# Nanobody design review: yeast putative methyltransferase YMR310C

Target, YMR310C from Saccharomyces cerevisiae: MSSTRKFKKVEKPLSQTRHYSLCIPTTLVSDCRNLSQITHKVYQVAKFASLFNVSEVVILEDNSQVDATKKKISTAKLILALLQYFVTPPYLRNTVFNEKFRPYLTAASKLPRLSTLPFTRYQKQDHGRYREGLTIKMQKPTLARKKIGKVFKQTKYINIGKSKALALQSQLVPINARVTIDTITRKIVSPQEAYGDFTGLDSQYGYYTRIASSFTDLFMKGPLKEGYTQSVYVPLTTRDTSIPELSSLPTAETNPHILLVFSTWDTLARAFKLDQDQFVDCQGPQEFFDAQLPCPVSNSDVADAIPMTLTTLSTVF

Starting nanobody, numbered sequentially along the chain: DVQLVESGGGLVQPGGSLRLSCAASGFTFSNYAVGWFRQAPGKEREFIGAISGSGKSIYYADSVKGRFTISRDNSKNTLYLQMNSLRPEDTAVYYCAAQRFKSLRPSGYDYWGQGTLVTVSS

The predicted pose of the binder on its target:
Amino acid sequence: MSSTRKFKKVEKPLSQTRHYSLCIPTTLVSDCRNLSQITHKVYQVAKFASLFNVSEVVILEDNSQVDATKKKISTAKLILALLQYFVTPPYLRNTVFNEKFRPYLTAASKLPRLSTLPFTRYQKQDHGRYREGLTIKMQKPTLARKKIGKVFKQTKYINIGKSKALALQSQLVPINARVTIDTITRKIVSPQEAYGDFTGLDSQYGYYTRIASSFTDLFMKGPLKEGYTQSVYVPLTTRDTSIPELSSLPTAETNPHILLVFSTWDTLARAFKLDQDQFVDCQGPQEFFDAQLPCPVSNSDVADAIPMTLTTLSTVF
Amino acid sequence: DVQLVESGGGLVQPGGSLRLSCAASGFTFSNYAVGWFRQAPGKEREFIGAISGSGKSIYYADSVKGRFTISRDNSKNTLYLQMNSLRPEDTAVYYCAAQRFKSLRPSGYDYWGQGTLVTVSS
């Protein structure tokens, strides 16, 4: 369903650059009246996250919102599925997404492909050596007596969107994982080796996605073993906080991982309060941020704030 | 010139208790958040918890919450880990670490100790 069937947590990112994670709240879609509007808002997030080579998008649950769309999945799960959809190769979409999600993905299938993703372009030059795939189960061969139906938890077979699965040369890998494949050597390779411009955290091309159901999940359960190098608050409303204004970022050579939290203070305060017993003698959510940025426009929409913020970081810092 | 030195490791029976110390030198200890990590043989390093520079804010990983207590004495430049109700799966090398940002995050640690071995077995 999601690409969260695991490889282990990453000790370090696979490429050396500034890595950004975006935290977006579920209130991102609070003003949306239907699935088409929700889909378009999430598409804007996916578009700019992909354009700026963002490593991760984290969805912070805020259960204060009333869901007017009458859907059977949570808002966080819908946003997650949509974010994953936009970075899933078209030829894997029917395999990756459960049939139950198809009604929620209809508007997404009508939106333009994200041209910055090498595997979403449908051009002959993209049929080259490297291809994205999904590891699929294989059955244990029988020996003296037939034993039918046993499935290994590891596999050498990769669904690459063709009539036959690709067999890895000499590797066994966990099933149900996104991978980048060198189709000539039949080996898993890093997305950096395959495509060059990769800033992701995982063995698949595109941003990693997850839901943070609490303040602890946001800061402590990220994909990197060492966590985030810096956390930066990006306010959506003007508010006086004790967080210092951002003056500098670590250099790309230190391979930093910077968390950008796009939120109102009220959303953060609610999330912190739910987890407050995890944080003995903590004064508030401000203690988890190293810096903040000025609010770009009072009452900014998250989808607009993302490209404004990322442009500022790439041109000013 | 910056040093973190763990001590207090050893062999202990299941259900027992042990207190680890981490002596810090070469920096202004109270300006740093400090934490404990552990690494069992053949396993990845695990974040146990951290305490803010002032000592007012403390985080514990779920695996040790309720059994372990982190504290610090800024006048002695020392970080402590009190481990109670020890289990065989707590067997590991325990490391202390310090970070300058005074946060409780598991990342951004600048300085590390060399570790002290804790063995929990009958």
């Amino acid at each position: 369903m999601s690409s969260t069937r695991k490889f282990k947590k990453v000790e370090k990112p696979l490429s050396q650059t500034r890595h950004y994670s975006l935290c977006i709240p579920t209130t991102l879609v609070s003003d949306c009246r239907n699935l088409s509007q929700i889909t378009h808002k999430v598409y804007q997030v996916a578009k700019f996250a992909s354009l700026f080579n963002v490593s991760e998008v984290v969805i912070l649950e805020d259960n204060s919102q009333v869901d007017a769309t009458k859907k059977k999945i949570s808002t966080a799960k819908l946003i997650l599925a949509l974010l994953q959809y936009f970075v899933t190769p078209p030829y894997l979409r029917n395999t990756v997404f459960n049939e139950k999600f198809r009604p929620y993905l209809t508007a997404a299938s009508k939106l333009p492909r994200l041209s910055t993703l090498p595997f979403t372009r449908y051009q002959k030059q993209d049929h080259g050596r490297y291809r994205e795939g999904l590891t699929i189960k294989m059955q244990k061969p029988t020996l003296a007596r037939k034993k039918i139906g046993k499935v290994f938890k590891q596999t050498k077979y990769i669904n690459i969107g063709k009539s036959k699965a690709l067999a890895l040369q000499s590797q066994l890998v966990p099933i149900n994982a996104r991978v980048t494949i060198d189709t000539i050597t039949r080996k898993i390779v890093s997305p950096q080796e395959a495509y060059g411009d990769f800033t992701g955290l995982d063995s698949q091309y595109g941003y990693y996605t997850r839901i943070a159901s609490s303040f602890t999940d946001l800061f402590m359960k990220g994909p990197l073993k060492e966590g985030y190098t810096q956390s930066v608050y990006v306010p959506l409303t003007t508010r006086d906080t004790s967080i210092p204004e951002l003056s500098s970022l670590p250099t790309a050579e230190t391979n930093p991982h910077i968390l950008l939290v796009f939120s109102t203070w009220d959303t953060l305060a609610r999330a912190f309060k739910l987890d407050q017993d995890q944080f003995v003698d903590c004064q508030g959510p401000q203690e988890f941020f190293d810096a903040q940025l000025p609010c770009p426009v009072s009452n900014s929409d998250v989808a607009d704030a993302i490209p404004m913020t990322l442009t500022t970081l790439s041109t000013v810092f | 010139d910056v040093q973190l030195v763990e001590s207090g490791g050893g062999l202990v029976q299941p259900g027992g208790s042990l207190r680890l110390s981490c002596a810090a030198s070469g920096f202004t200890f109270s300006n740093y958040a400090v934490g404990w990590f552990r690494q069992a043989p053949g396993k990845e390093r695990e974040f146990i918890g951290a305490i803010s520079g002032s000592g007012k804010s403390i985080y514990y990983a779920d695996s040790v919450k309720g059994r372990f207590t982190i504290s610090r004495d800024n006048s002695k430049n020392t970080l402590y880990l009190q481990m109670n109700s020890l289990r065989p799966e707590d067997t590991a090398v325990y490391y202390c670490a310090a970070q300058r940002f005074k946060s409780l995050r598991p990342s951004g640690y600048d300085y590390w100790g060399q570790g002290t071995l804790v063995t929990v077995s009958s």

Every structure and outcome here is computed, with no laboratory measurement behind it.

## CDR2 and CDR3

As far as predicted binding goes, S57M in the nanobody's CDR2 is neutral. Neither this variant nor the starting design settles into a credible complex, so there are no contacts to compare. The start remains the reference, the best design so far and the basis for the next variant.

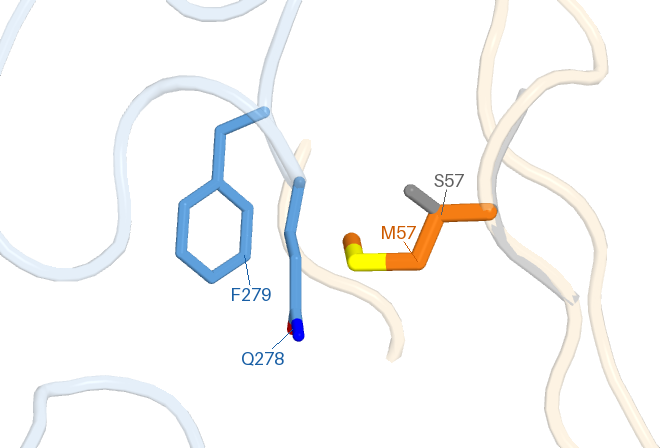
S57M near target Q278 and F279, with the old binder overlaid on the new pose, the old side chain gray, the new one orange and target residues blue. These views use one predicted model apiece and draw its polar contacts as dashes; only those that persist from model to model count as bonds in the text.

The S107T mutant, in CDR3, should bind just as poorly as the reference. Threonine keeps the hydroxyl and adds a methyl group, but the binder's placement stays uncertain and the swap is dropped.

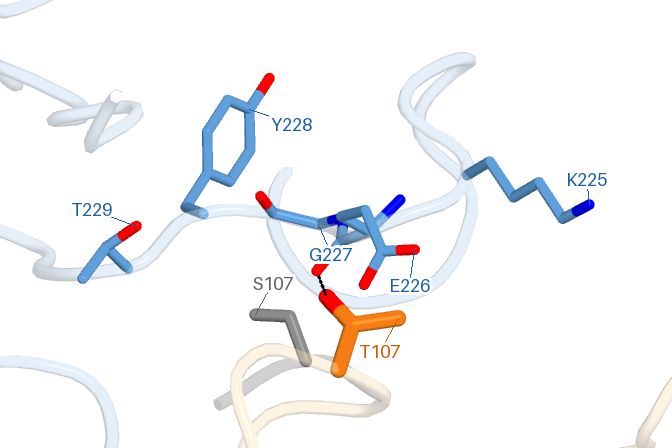
S107T beside target residues K225 through T229.

Pairing Y59F in CDR2 with F101R in CDR3 leaves predicted affinity as poor as before. Removing a hydroxyl and trading a ring for a positive charge yields no dependable docking, and neither swap is kept.

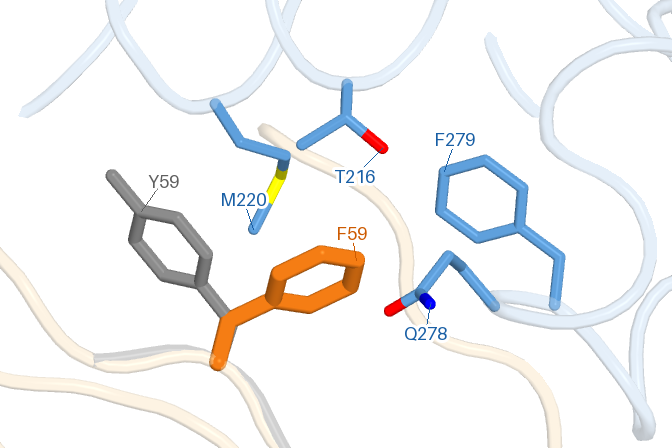
Y59F near target T216, M220, Q278 and F279, with the old binder overlaid on the new pose.

The K102G variant, in CDR3, is predicted to bind far better and becomes the reference. A defined complex emerges, although G102 itself makes no consistent contact with the target. The benefit is probably indirect: glycine may let the loop bend so that its neighbours reach the target, or remove a lysine that was in the way.

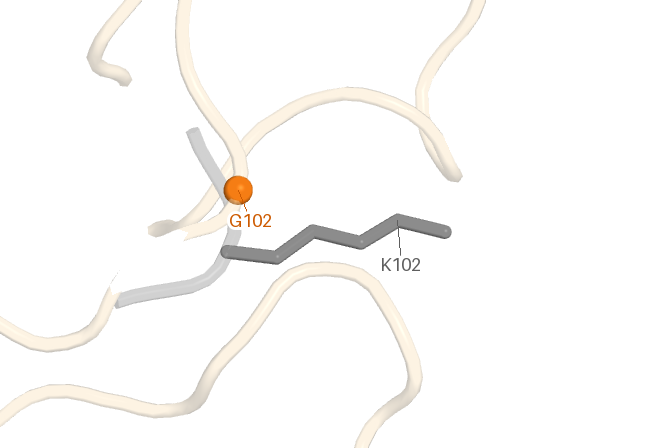
K102G, with no target residue close enough to draw.

## CDR3 around target Q230, F288 and D290

For predicted binding, F101R with L104I is strongly detrimental. In the reference, binder F101 rests against target Q230 and D290, while L104 lies on target F279 and F288 and shares a backbone hydrogen bond with E287. The variant cannot be placed reliably and is dropped. Isoleucine branches closer to the backbone and might disturb that bond, but the swaps' effects cannot be separated here.

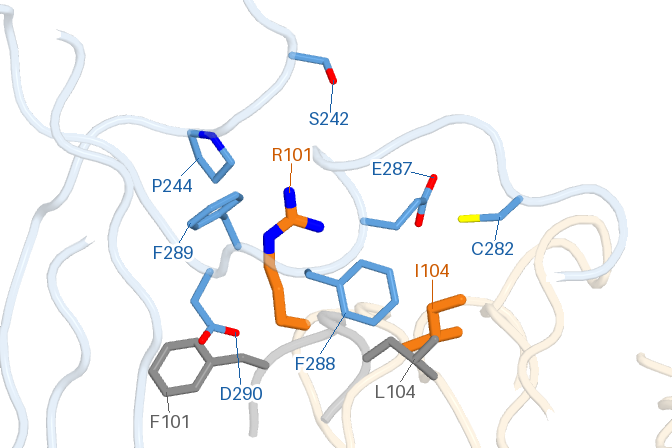
L104I and F101R with target residues including E287, F288 and D290.

The mutant combining F27R in CDR1 with G102K and R105Y should bind far less avidly than the reference. Binder F27 and G102 have no regular target partners, but R105 hydrogen-bonds to the backbone of target Y228 and T229, lies along T229 and Q230, and forms a salt bridge with D290. The variant has no convincing complex and is set aside. Tyrosine cannot supply that charge pair, and restoring K102 may be damaging enough alone.

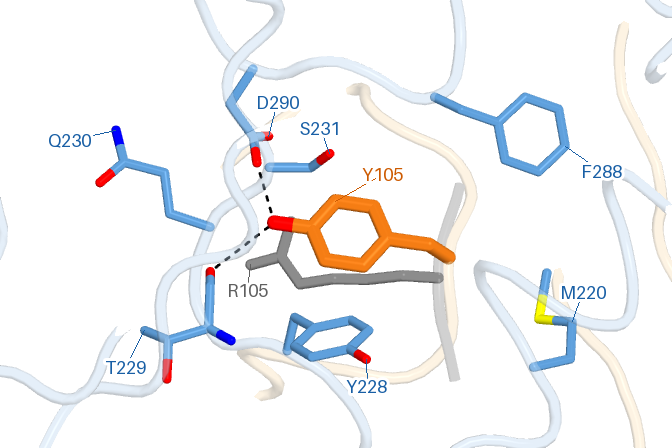
R105Y among target Y228, T229, Q230 and D290.

R105K with D110Q leaves modelled affinity about as it is, so the reference stands. Binder K105 keeps the salt bridge to target D290 and the contact with Q230, giving up arginine's hydrogen bonds to the target backbone while reaching F219. Binder position 110 engages the target in neither form. Elsewhere, binder Y59 and Y60 gain contacts with target Q278, and binder K65 trades its hydrogen bond to Q278 for a salt bridge with D277. Either positive side chain appears to serve at 105.

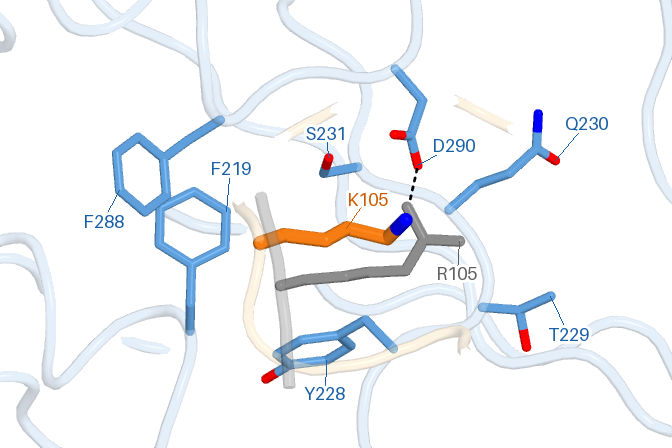
R105K near target F219, Q230 and D290.

The variant carrying G102K and R105K is predicted to bind far worse and is discarded. The reference's arrangement, including the salt bridge from binder R105 to target D290, gives way to an uncertain placement. Since R105K is tolerated alongside G102 in the preceding variant, losing the glycine is the likely cause.

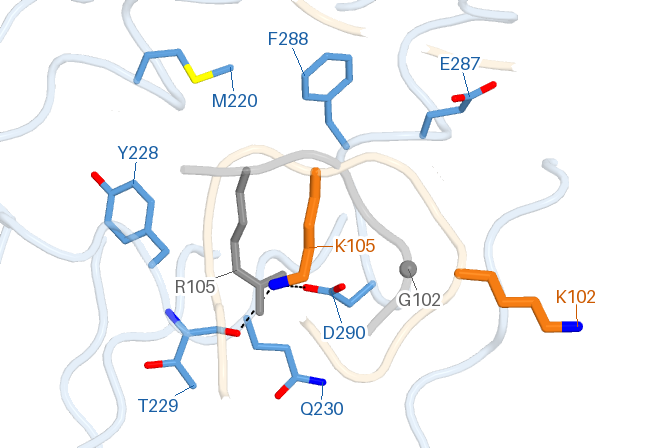
R105K and G102K with target residues including Q230, E287, F288 and D290.

## The framework and the target loop around Y228

In terms of predicted binding, framework swap D62V together with R105K and S107T is beneficial, and all three enter the reference. Binder V62 touches target Q278, where D62 had no lasting contact. K105 again meets target F219, Q230 and D290. T107 retains serine's contact with target G227 and its hydrogen bond to the Y228 backbone, and also leans on Y228.

Elsewhere, binder R45 gains a salt bridge to target E226, and binder Y59 meets target Q278 as K65 loses its bond there. Binder S57 exchanges packing against target E287 for a hydrogen bond to the D281 backbone. The gain may reflect a better overall seating, and no single swap can be credited.

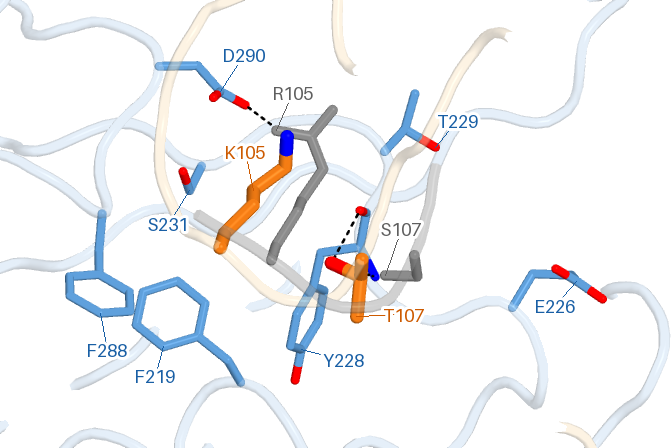
R105K and S107T near target F219, E226, Y228 and D290.

The S57W, F101H and T107V mutant should bind far less avidly, and the reference is unchanged. Binder S57 had fitted against target C282 while hydrogen-bonding to D281 and E287, F101 had covered target Q230 and D290, and T107 had bonded to the target's Y228 backbone. No trustworthy complex remains. Tryptophan may be too bulky, and valine lacks threonine's hydroxyl, but any of the swaps could contribute.

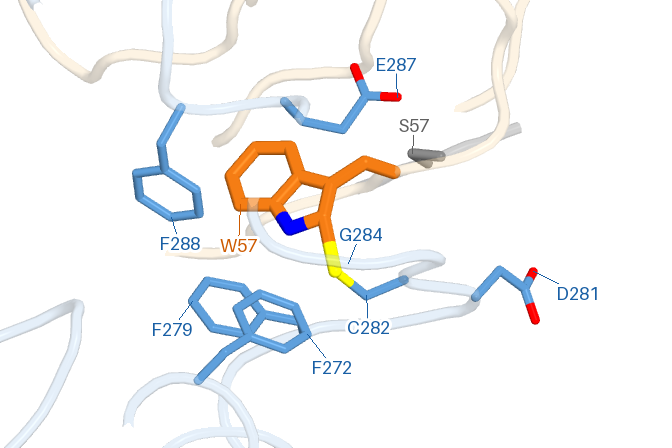
S57W among target F279, D281, C282 and E287.

Combining V64E, R100K, F101R and T107S slightly improves predicted affinity, making this variant the reference. Binder positions 64 and 100 form no persistent target contacts before or after. R101 keeps phenylalanine's contact with target D290 but not Q230, and S107 makes the same contacts as T107. A positive charge near D290 could help, though no salt bridge from R101 appears, and the contacts do not clearly explain the small gain.

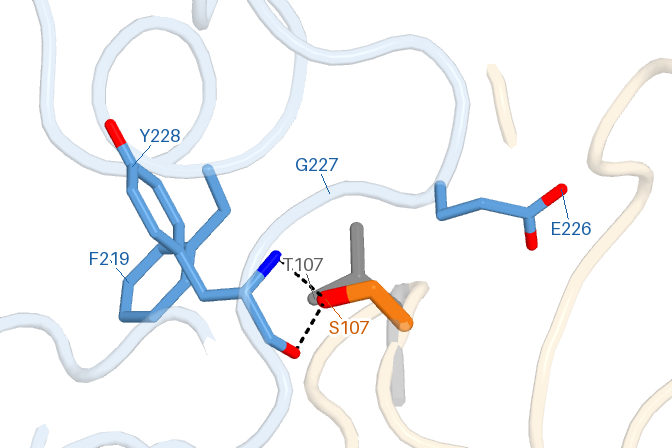
T107S beside target F219, E226, G227 and Y228.

## The aromatic surface around target F288

The S103F variant, in CDR3, is expected to bind far worse and is not kept. Binder S103 sits against target F288 and hydrogen-bonds to D290, whereas phenylalanine touches E287 and F288 and loses that bond. The binder shifts: CDR2 picks up target Q283 and loses its bond to D281, while framework E44 loses its packing on target K225 and R45 its salt bridge to E226. The site seems to need a small polar residue.

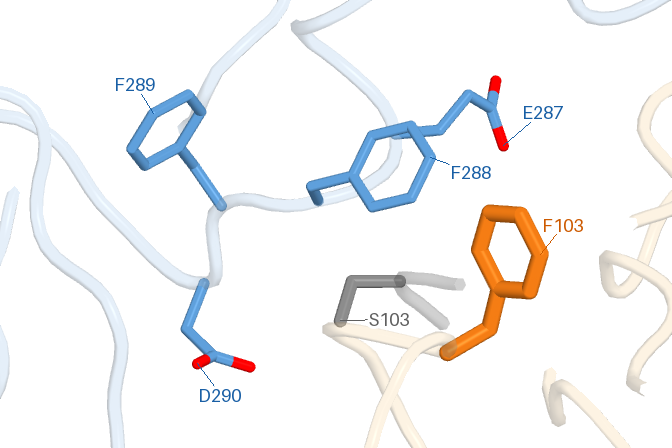
S103F beside target residues E287 through D290.

As far as computed binding goes, Y59W is neutral, and tyrosine stays. Both binder rings lie against target T216, Q278, F279 and F288, with tryptophan also reaching M220 and hydrogen-bonding to Q278. Binder A61, S103 and K105 gain contacts too. Losses may offset these, including the salt bridge from binder E44 to target K225 and the contact of binder V62 with target Q278.

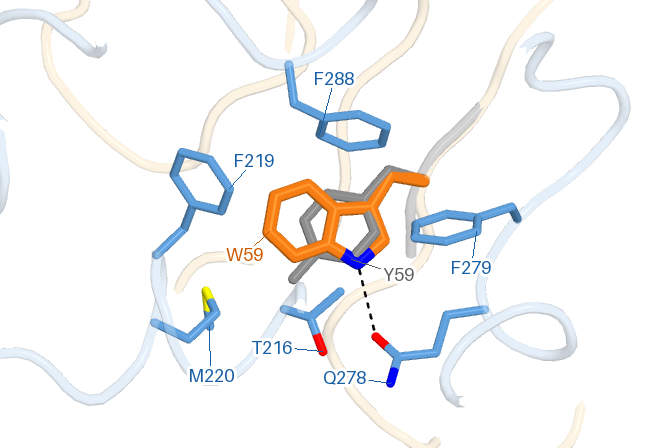
Y59W among target T216, M220, Q278, F279 and F288.

The L104V and K105H mutant should bind far less avidly than the reference and is rejected. Binder L104 had rested on target E287 and F288, and K105 had lain across target F219 and Q230 while pairing with D290. The variant finds no reliable position. Valine is shorter than leucine and histidine is mostly uncharged, so lost packing, lost charge or both may be responsible.

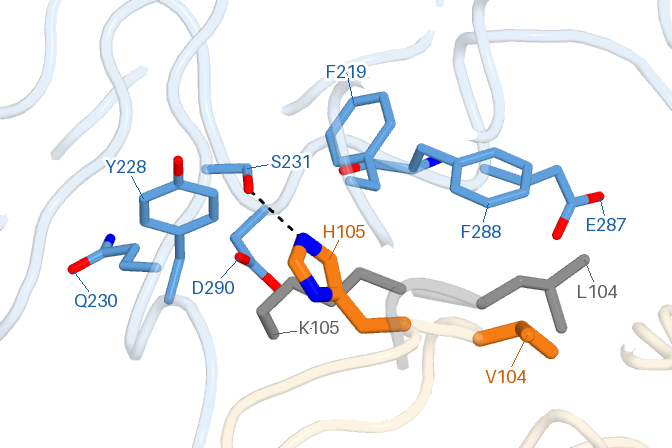
K105H and L104V near target F219, Q230, E287, F288 and D290.

## The whole interface

The best design carries D62V, V64E, R100K, F101R, K102G and R105K. It forms a confidently modelled complex and is predicted to bind far better than the start.

Final nanobody: DVQLVESGGGLVQPGGSLRLSCAASGFTFSNYAVGWFRQAPGKEREFIGAISGSGKSIYYAVSEKGRFTISRDNSKNTLYLQMNSLRPEDTAVYYCAAQKRGSLKPSGYDYWGQGTLVTVSS

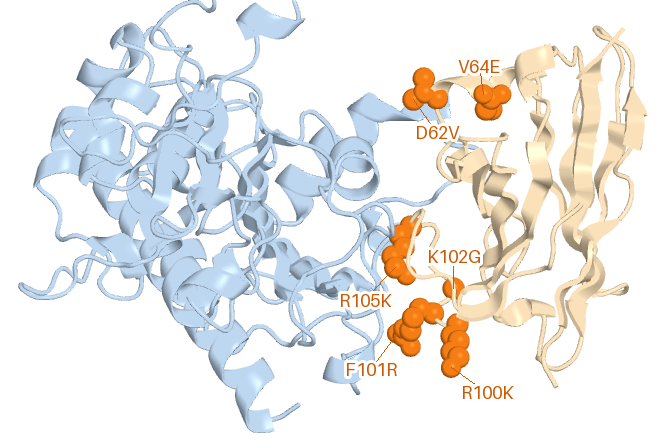
The final complex, with the target pale blue, the binder pale orange and side chains that differ from the start as orange spheres.

The predictions favor glycine at binder position 102, followed by a CDR3 stretch that carries much of the interface. They prefer small, polar S103 near target D290, L104 against target F288, and lysine or arginine at 105 to pair with D290. Binder P106 covers target F219 and M220, while serine or threonine at 107 and the backbone of G108 bond to the target's Y228 backbone.

In and beside CDR2, the favored design has S57 bonding to target D281 and E287, the I58 and Y60 backbones pairing with target V280 and Q278, and a large aromatic at 59, either tyrosine or tryptophan. Framework E44 and R45 complement the charges of target K225 and E226, and binder F47 meets target M220, though none of these positions is tested by a swap.

The predictions argue most clearly against lysine at 102 and a bulky ring at 103. Branching near the backbone at 104, an uncharged residue at 105, tryptophan at 57 and valine at 107 also look risky, but that evidence comes only from combined swaps.